Substitutions in a minibinder against a bacterial SH3b domain-containing protein

Target, an SH3b domain-containing protein from a Hyphomicrobiales bacterium: MIRFFTYALFAAFVGMASPVFAAGEVTEGEPNSIEDLLGTSIADDTIEADVATTADDETKKILEIKKTGLPIPRFVSLKRNLVNVRTGPGETFGIMWTFTRRNLPVEIITEYDNWREIRDHFGEQGWVYGSLLSSERYALLNPWDDEGFFTMHKTRDENSNIVAKLEVGVLGQISECDGVWCQLTVETYKGYIKQEFLWGIYLGDNLK

Starting binder, 77 residues: MPKFVIGDPKVTPRVERDEDGNEVTILSGRITRVELDPDDPEEREVIEAIKRHARNGYASGKTTFEVIEEVRRRARR

Structure prediction before any mutation:
Amino acid sequence: MIRFFTYALFAAFVGMASPVFAAGEVTEGEPNSIEDLLGTSIADDTIEADVATTADDETKKILEIKKTGLPIPRFVSLKRNLVNVRTGPGETFGIMWTFTRRNLPVEIITEYDNWREIRDHFGEQGWVYGSLLSSERYALLNPWDDEGFFTMHKTRDENSNIVAKLEVGVLGQISECDGVWCQLTVETYKGYIKQEFLWGIYLGDNLK
Amino acid sequence: MPKFVIGDPKVTPRVERDEDGNEVTILSGRITRVELDPDDPEEREVIEAIKRHARNGYASGKTTFEVIEEVRRRARR
Repeated sequence: MIRFFTYALFAAFVGMASPVFAAGEVTEGEPNSIEDLLGTSIADDTIEADVATTADDETKKILEIKKTGLPIPRFVSLKRNLVNVRTGPGETFGIMWTFTRRNLPVEIITEYDNWREIRDHFGEQGWVYGSLLSSERYALLNPWDDEGFFTMHKTRDENSNIVAKLEVGVLGQISECDGVWCQLTVETYKGYIKQEFLWGIYLGDNLK
Repeated sequence: MPKFVIGDPKVTPRVERDEDGNEVTILSGRITRVELDPDDPEEREVIEAIKRHARNGYASGKTTFEVIEEVRRRARR
């Protein structure tokens, strides 16, 4: 299960961050830059060993959530009806595909300058210019299946009245989520649907 | 070679009756990916129609799928 691998990210992220690639190659060129950015007195050879032990990555993620802006990864949406996705972070990189639907949710997984590496609901990755993305939250209904119906309820209760049934692939705007239910708006229809059926919100996450 | 992710900008509502005779609204939409060959004149026309439709903010009220089908229908003649 990919999400558990993301949360085992503390262990698997530790394993991935610990490989020679993360420790040996990333820090080789700029050890003093890390020291300057962090503003700490731990700028000696011990830092490399501490990075290898990996407690720092988990702590940084928690601190980012508590202290600074939005985390990576995070969901955003397309601001325009034509959005090119490129092989790299720059206009000189070739276009791999083009989105034609405004408001489609995408997941930012990396940032570089004004460019964002995104992942779409098909699992494809590429680079998008940051001004083409919006913090407005949208979700696709259960896009990992080919067909099906999912119930939108009047309240956060499976036994409450049905507002509508939504087919796979319906796009809606998220107004709030409590970790189990999201309030979704599709055209003039507004109601509650289980977060587990939505691509555009992490299971268990609150919104608003 | 160009790939496009296409979706209907407008949801299509319909009403059905459940087993108890109650009316239930069904909302439908579709998101798909297509590959179009710009070296094929018919597909090149589809590519340009998709871009024009999106650039115009869907002003005609047609879905992108309707636009594609209209281009393809003309080409079959």

The binder pairs with two target strands. Its first strand makes backbone hydrogen bonds with target T98 and T100, and its third does the same with target K165 and E167. Between these in sequence, a binder loop reaches target R101 and E187, while the first helix lies by target N81 and L82. All structures and binding outcomes here come from computation, and none has been measured.

Each mutant is built on the incumbent, the best design so far, and compared with it. The first is K51→R, where the helix lysine only grazes target L82. With K51→R in place, predicted binding is about the same as for the starting design. Arginine also just brushes L82, so exchanging one long cation for another seems to add little. The starting design stays.

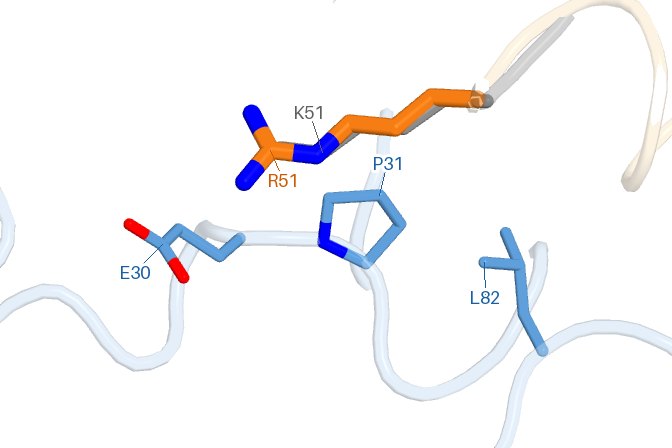
K51→R near target E30, P31 and L82, with the old binder overlaid on the new pose, the old side chain gray, the new one orange and target residues blue. The close-ups each come from a single predicted structure, whose polar contacts are dashed; only those that persist from model to model count as bonds in the text.

V11→A alters a loop valine that lies against target V186 and E187 and hydrogen-bonds to E187 through its backbone. If this substitution is made, the binder is predicted to bind better. Alanine gives up V186 but keeps both interactions with E187, which binder K10 now touches too. A smaller side chain may let the loop settle closer to that glutamate. The mutant becomes the incumbent.

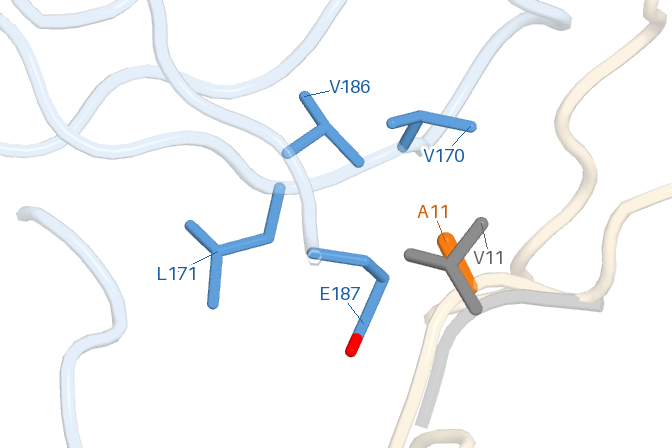
V11→A with target V170, L171, V186 and E187.

R30→L replaces a third-strand arginine that has no lasting contact with the target. In silico, the mutant's affinity declines relative to the incumbent. Leucine finds no steady partner either, so the contacts do not explain the loss. R30 is kept.

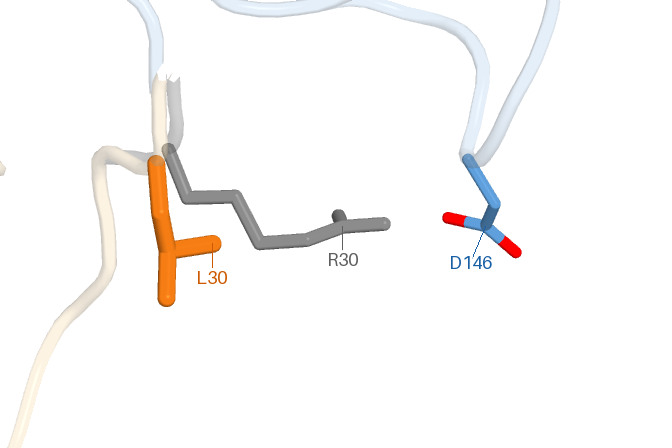
R30→L near target D146.

V5→Y + V24→Y changes two strand valines. V5 pairs with the backbone of target T98 and T100 and rests against F99 and F122, while V24 touches target K165. Introduced into the incumbent, the pair produces a large loss in predicted binding. Y5 keeps the pairing, reaches target W97 and hydrogen-bonds to D120, and Y24 still meets K165. Elsewhere, binder K3 gains a salt bridge to target E124, but binder F4 loses target T100 and binder I26 loses K165. The rings may crowd the paired strands, though neither can be blamed separately. Both are dropped.

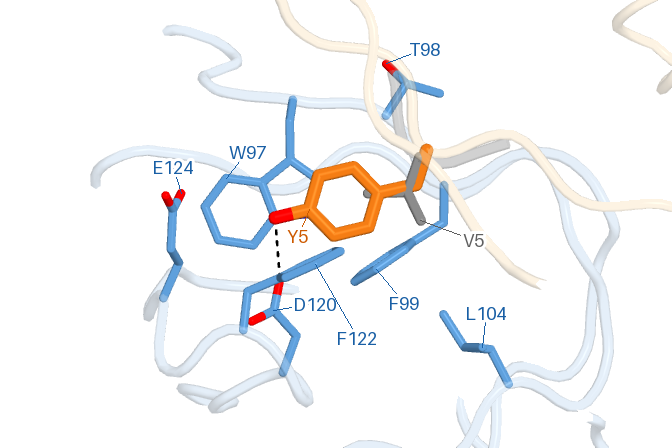
V5→Y with target W97, F99, D120, F122 and E124.

K3→R concerns a lysine that leans on target W97 and pairs with the T98 backbone. With arginine in place, modelled binding matches the incumbent's. The new residue keeps both contacts and adds a hydrogen bond to the backbone of target M96 and a salt bridge to E124. These may barely repay the cost of taking charged groups out of water. K3 stays.

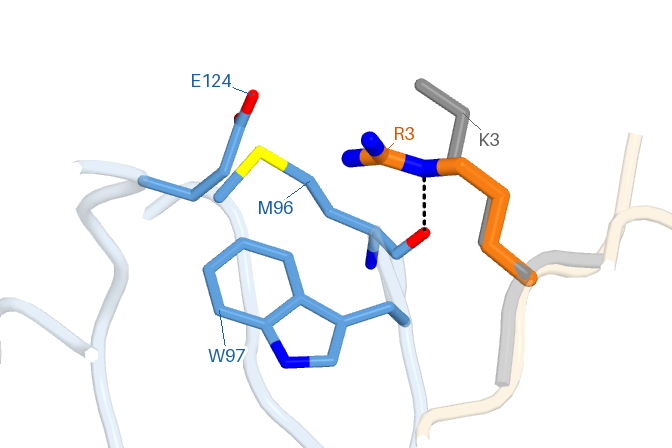
K3→R with target M96, W97 and E124.

L27→D changes a leucine that nestles among target A164, L166, V186 and Y189 and pairs with the backbone of K165 and E167. If it is made, the binder is expected to bind far worse. Aspartate loses the packing and the pairing and sits near the like charge of E167. Binder T25 also lets go of A164 and Y189, and binder A11 loses its hydrogen bond to target E187. A carboxylate probably cannot occupy this nonpolar patch, and its neighbors are pulled away with it. The substitution is discarded.

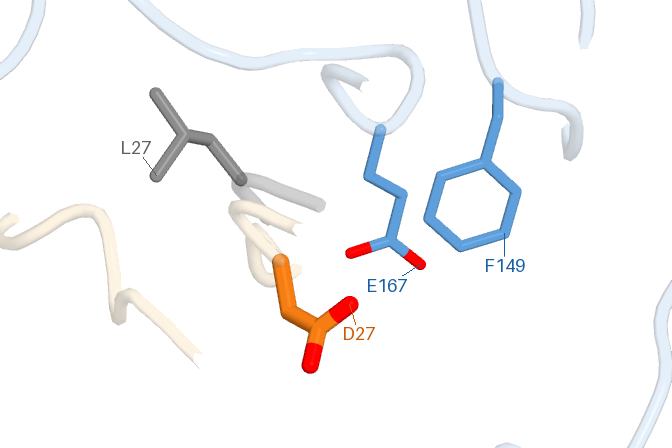
L27→D with target F149 and E167, the old binder overlaid on the new pose.

P9→D replaces a loop proline whose backbone hydrogen-bonds to target R101. The mutant's computed affinity improves over the incumbent. Aspartate keeps that bond, and binder I6 now touches target T100. No salt bridge appears, but a negative charge near R101 may help at a distance, or removing proline may let the loop relax. D9 joins A11 in the incumbent.

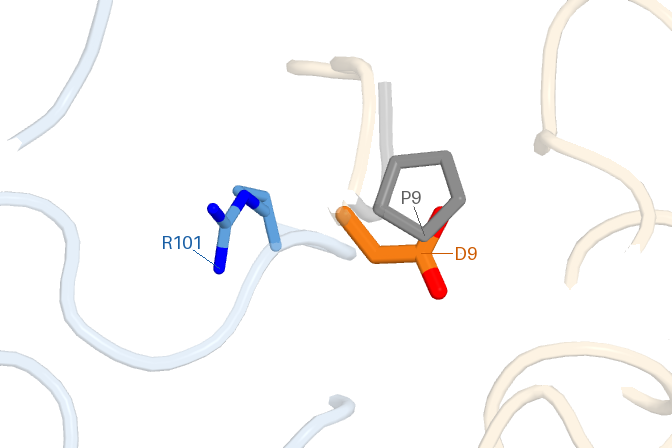
P9→D beside target R101.

L27→I puts an isomer in place of the leucine that contacts target A164, L166, V186 and Y189. Introduced into the incumbent, it produces a loss in modelled binding. Isoleucine retains all those partners and the backbone pairing, and also reaches target V170, so no missing contact accounts for the result. Branching next to the backbone may simply fit less well. Given the aspartate result too, the patch seems to select for shape as well as nonpolar character. L27 remains.

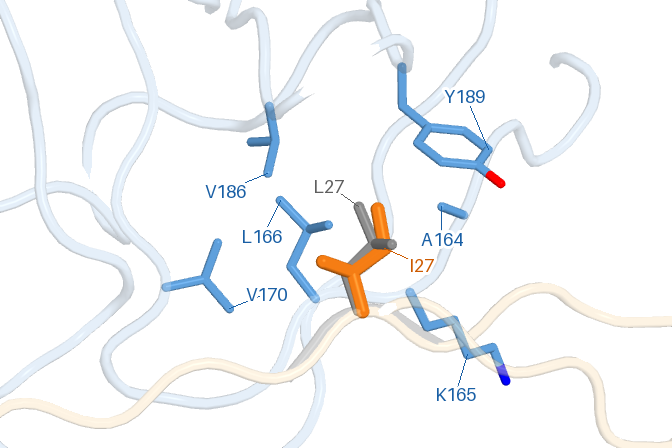
L27→I among target A164, L166, V170, V186 and Y189.

K3→R is now made on the incumbent carrying D9, with the lysine still against target W97 and paired with T98. With it in place, predicted binding is again about the same. The bonds to target M96 and E124 return, and the loop change evidently makes them no more valuable. Lysine is retained.

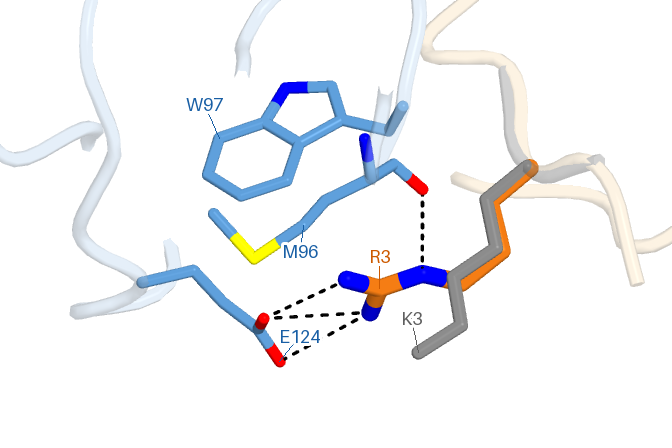
K3→R in the D9 background, with target M96, W97 and E124.

V5→H changes only the valine that rests against target F99 and F122. If it is made, the binder is predicted to bind much worse. Histidine preserves the strand pairing and hydrogen-bonds to target W97, D120 and E124, while binder I6 loses target T100 and binder K10 loses E187. Like tyrosine, it brings a larger ring with polar atoms to a spot that appears to suit a compact aliphatic group. Here position 5 is enough to cause the loss, despite the added hydrogen bonds. V5 stays.

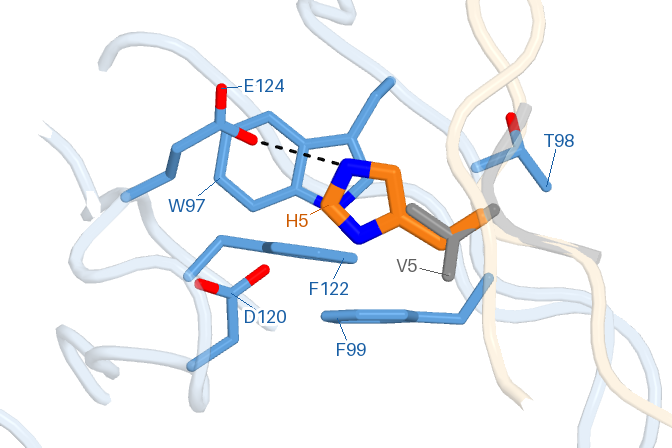
V5→H with target W97, F99, D120, F122 and E124, the old binder overlaid on the new pose.

T25→E alters a threonine that touches target A164 and Y189 and pairs with the K165 backbone. In silico, the mutant's affinity is on par with the incumbent. Glutamate keeps these contacts and adds a hydrogen bond to Y189. Unlike position 27, this spot accepts an acid, perhaps because the charged tip can stay in water. The substitution is not carried forward.

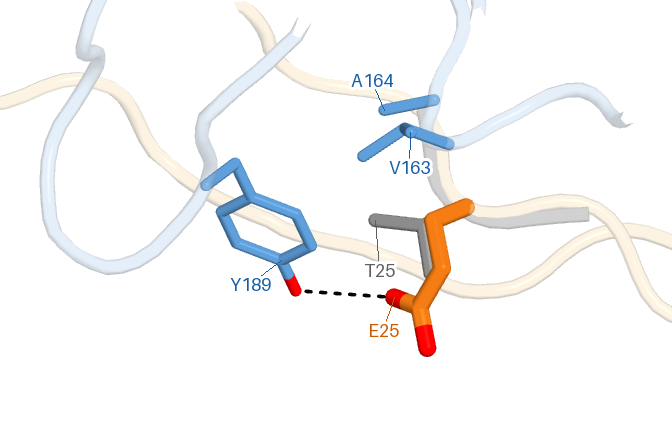
T25→E with target V163, A164 and Y189.

V24→I lengthens the valine beside target K165 by one carbon. Introduced into the incumbent, it produces no net change in predicted binding. Isoleucine meets the same lysine and nothing else, so the added carbon apparently has little to fill. V24 is kept.

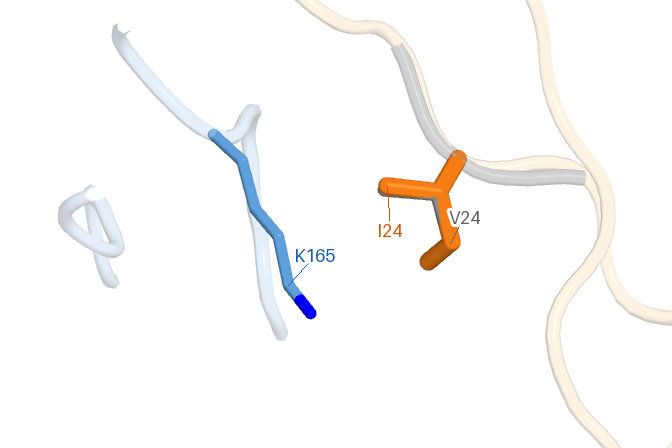
V24→I against target K165.

I31→E + A54→S changes a strand isoleucine touching target L104 and H121, and a helix alanine that lies against target N81 and L82 with a backbone hydrogen bond to N81. With both in place, modelled binding is weaker. E31 forms a salt bridge with target R101 and a hydrogen bond with H121 but leaves L104. S54 keeps the same neighbors and hydrogen-bonds to the N81 backbone. On the binder's first strand, F4 and I6 lose target T100 and V5 loses F122. Lost nonpolar packing may outweigh the polar gains, though the two substitutions cannot be separated. Neither is kept.

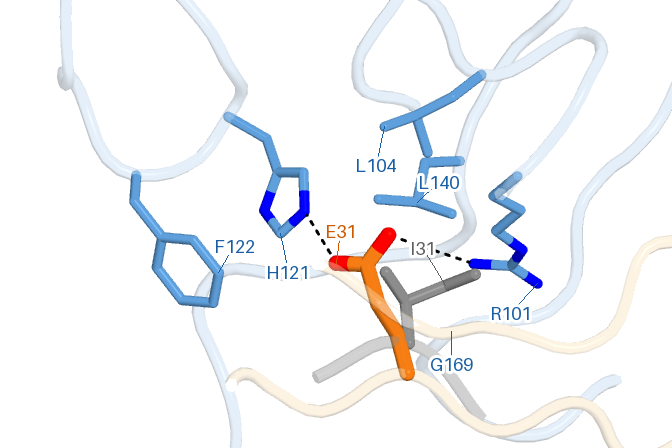
I31→E with target R101, L104, H121, F122 and L140.

D8→Q replaces a loop aspartate whose backbone hydrogen-bonds to target R101. If it is made, the binder is expected to bind worse. Glutamine adds hydrogen bonds to R101 and the backbone of target G169 and touches L104 and L171. However, binder K3 loses target W97 and its pairing with T98, and binder V5 loses F99. The longer side chain may gain its contacts by prying the first strand loose, and it also removes a negative charge near R101. D8 stays.

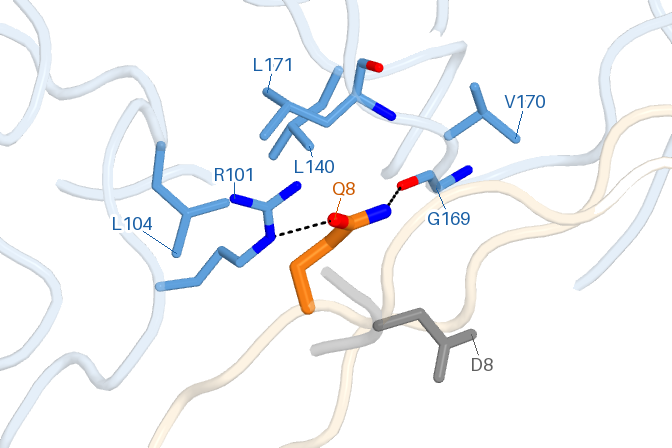
D8→Q with target R101, L104, G169 and L171, the old binder overlaid on the new pose.

D9→E + K51→Y changes the aspartate whose backbone bonds to target R101 and the lysine that grazes target L82. The mutant's computed affinity improves over the incumbent. E9 keeps the backbone bond and the charge, and Y51 now sits firmly against L82. Binder A11 regains contact with target E187, while binder K10 leaves it and binder I6 leaves T100. An aromatic face plausibly covers a leucine better than lysine or arginine does, but the gain belongs to the pair. Both enter the incumbent.

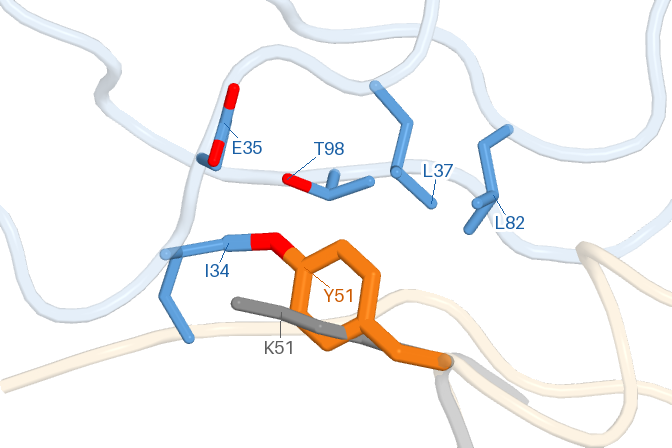
K51→Y with target I34, E35, L37, L82 and T98, the old binder overlaid on the new pose.

R30→Q alters an arginine that now just brushes target G169. Introduced into the incumbent, it produces no net change in modelled binding. Glutamine makes the same faint contact. Set beside the leucine result, this suggests that the position prefers a polar residue and does not need a charge, although the backgrounds differ. R30 remains.

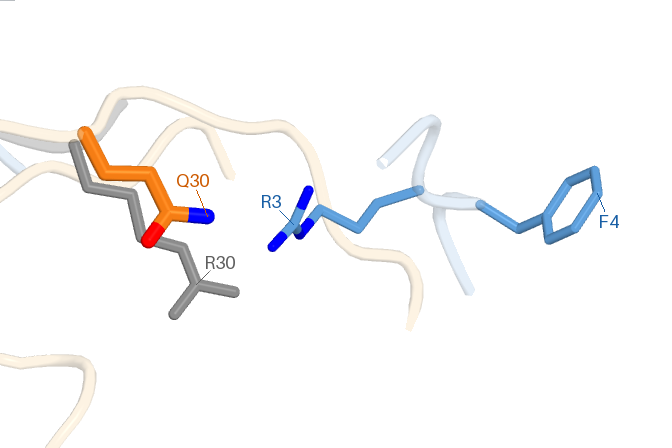
R30→Q near target R3 and F4.

R33→V shortens a strand arginine that lies against target F122 and forms a salt bridge with E124. With valine in place, predicted binding is about the same. F122 is still contacted and the salt bridge is gone. The pose shifts, bringing binder P2, P38 and I47 against target L38 and taking binder A11 out of its packing with E187. The salt bridge may be worth little, or the new contacts may compensate. The incumbent is unchanged.

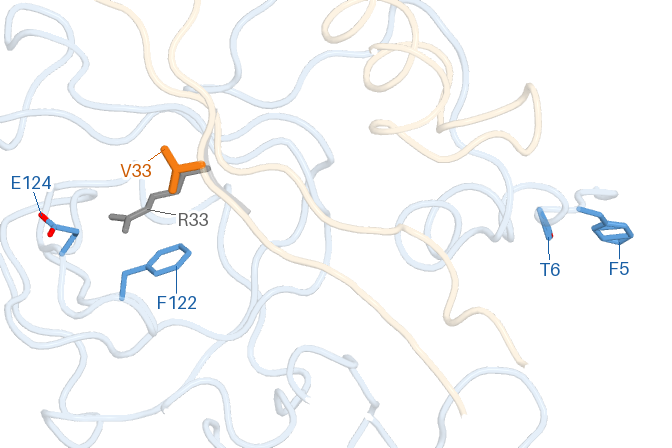
R33→V with target F5, T6, F122 and E124.

E35→D shortens a binder glutamate that only skims target I2, R3 and F5. If it is made, the binder is predicted to bind equally well. Aspartate has no lasting contact, and the pose shifts, with binder I6 regaining target T100 and binder A54 losing its packing against N81. The glutamate's light contacts seem to contribute little. It is left in place.

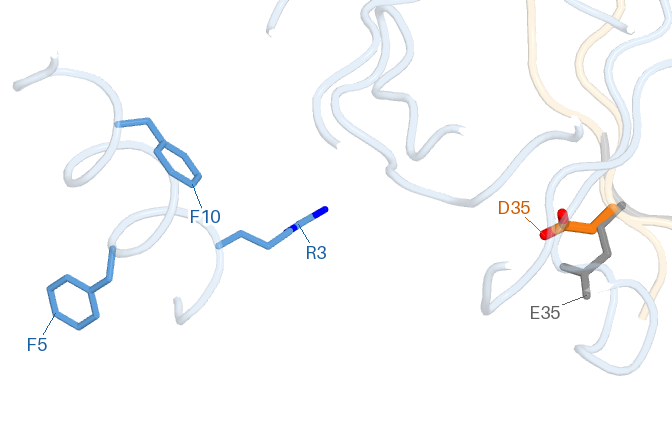
E35→D near target R3, F5 and F10.

The best design overall carries P9→E + V11→A + K51→Y. It is predicted to bind far better than the starting binder, and its interface is modelled with confidence.

Final binder: MPKFVIGDEKATPRVERDEDGNEVTILSGRITRVELDPDDPEEREVIEAIYRHARNGYASGKTTFEVIEEVRRRARR

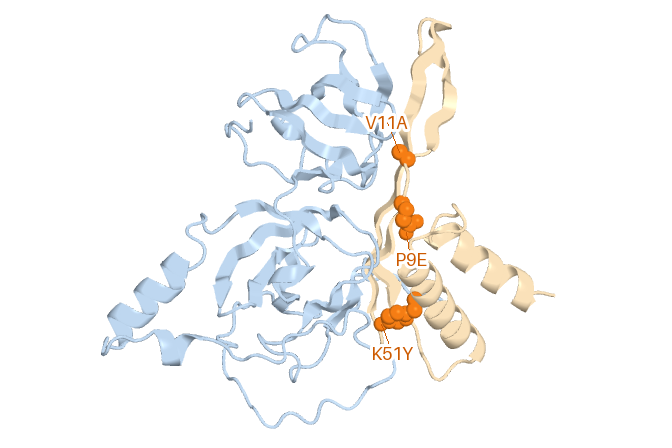
The final complex, with the target pale blue, the binder pale orange and side chains that differ from the start as orange spheres.

The predictions favor a binder that keeps both strand pairings, with target T98 and T100 on one side and K165 and E167 on the other. They favor a compact valine at binder position 5, against target F99 and F122, and leucine at 27, in the patch formed by target A164, L166, V186 and Y189. The binder loop does best with acidic residues at 8 and 9 near target R101 and a small alanine at 11 by E187. Tyrosine at 51 over target L82 and isoleucine at 31 by L104 are worth keeping, though both rest on paired substitutions. Binder positions 3, 24, 25, 33 and 35 each tolerate at least one alternative, and 30 appears best left polar.

The changes to avoid are polar rings at binder position 5, an acid or isoleucine at 27, glutamine at 8 and leucine at 30. Added hydrogen bonds and salt bridges repeatedly bring no predicted gain, and they tend to accompany a loss when the packing of the paired strands is disturbed.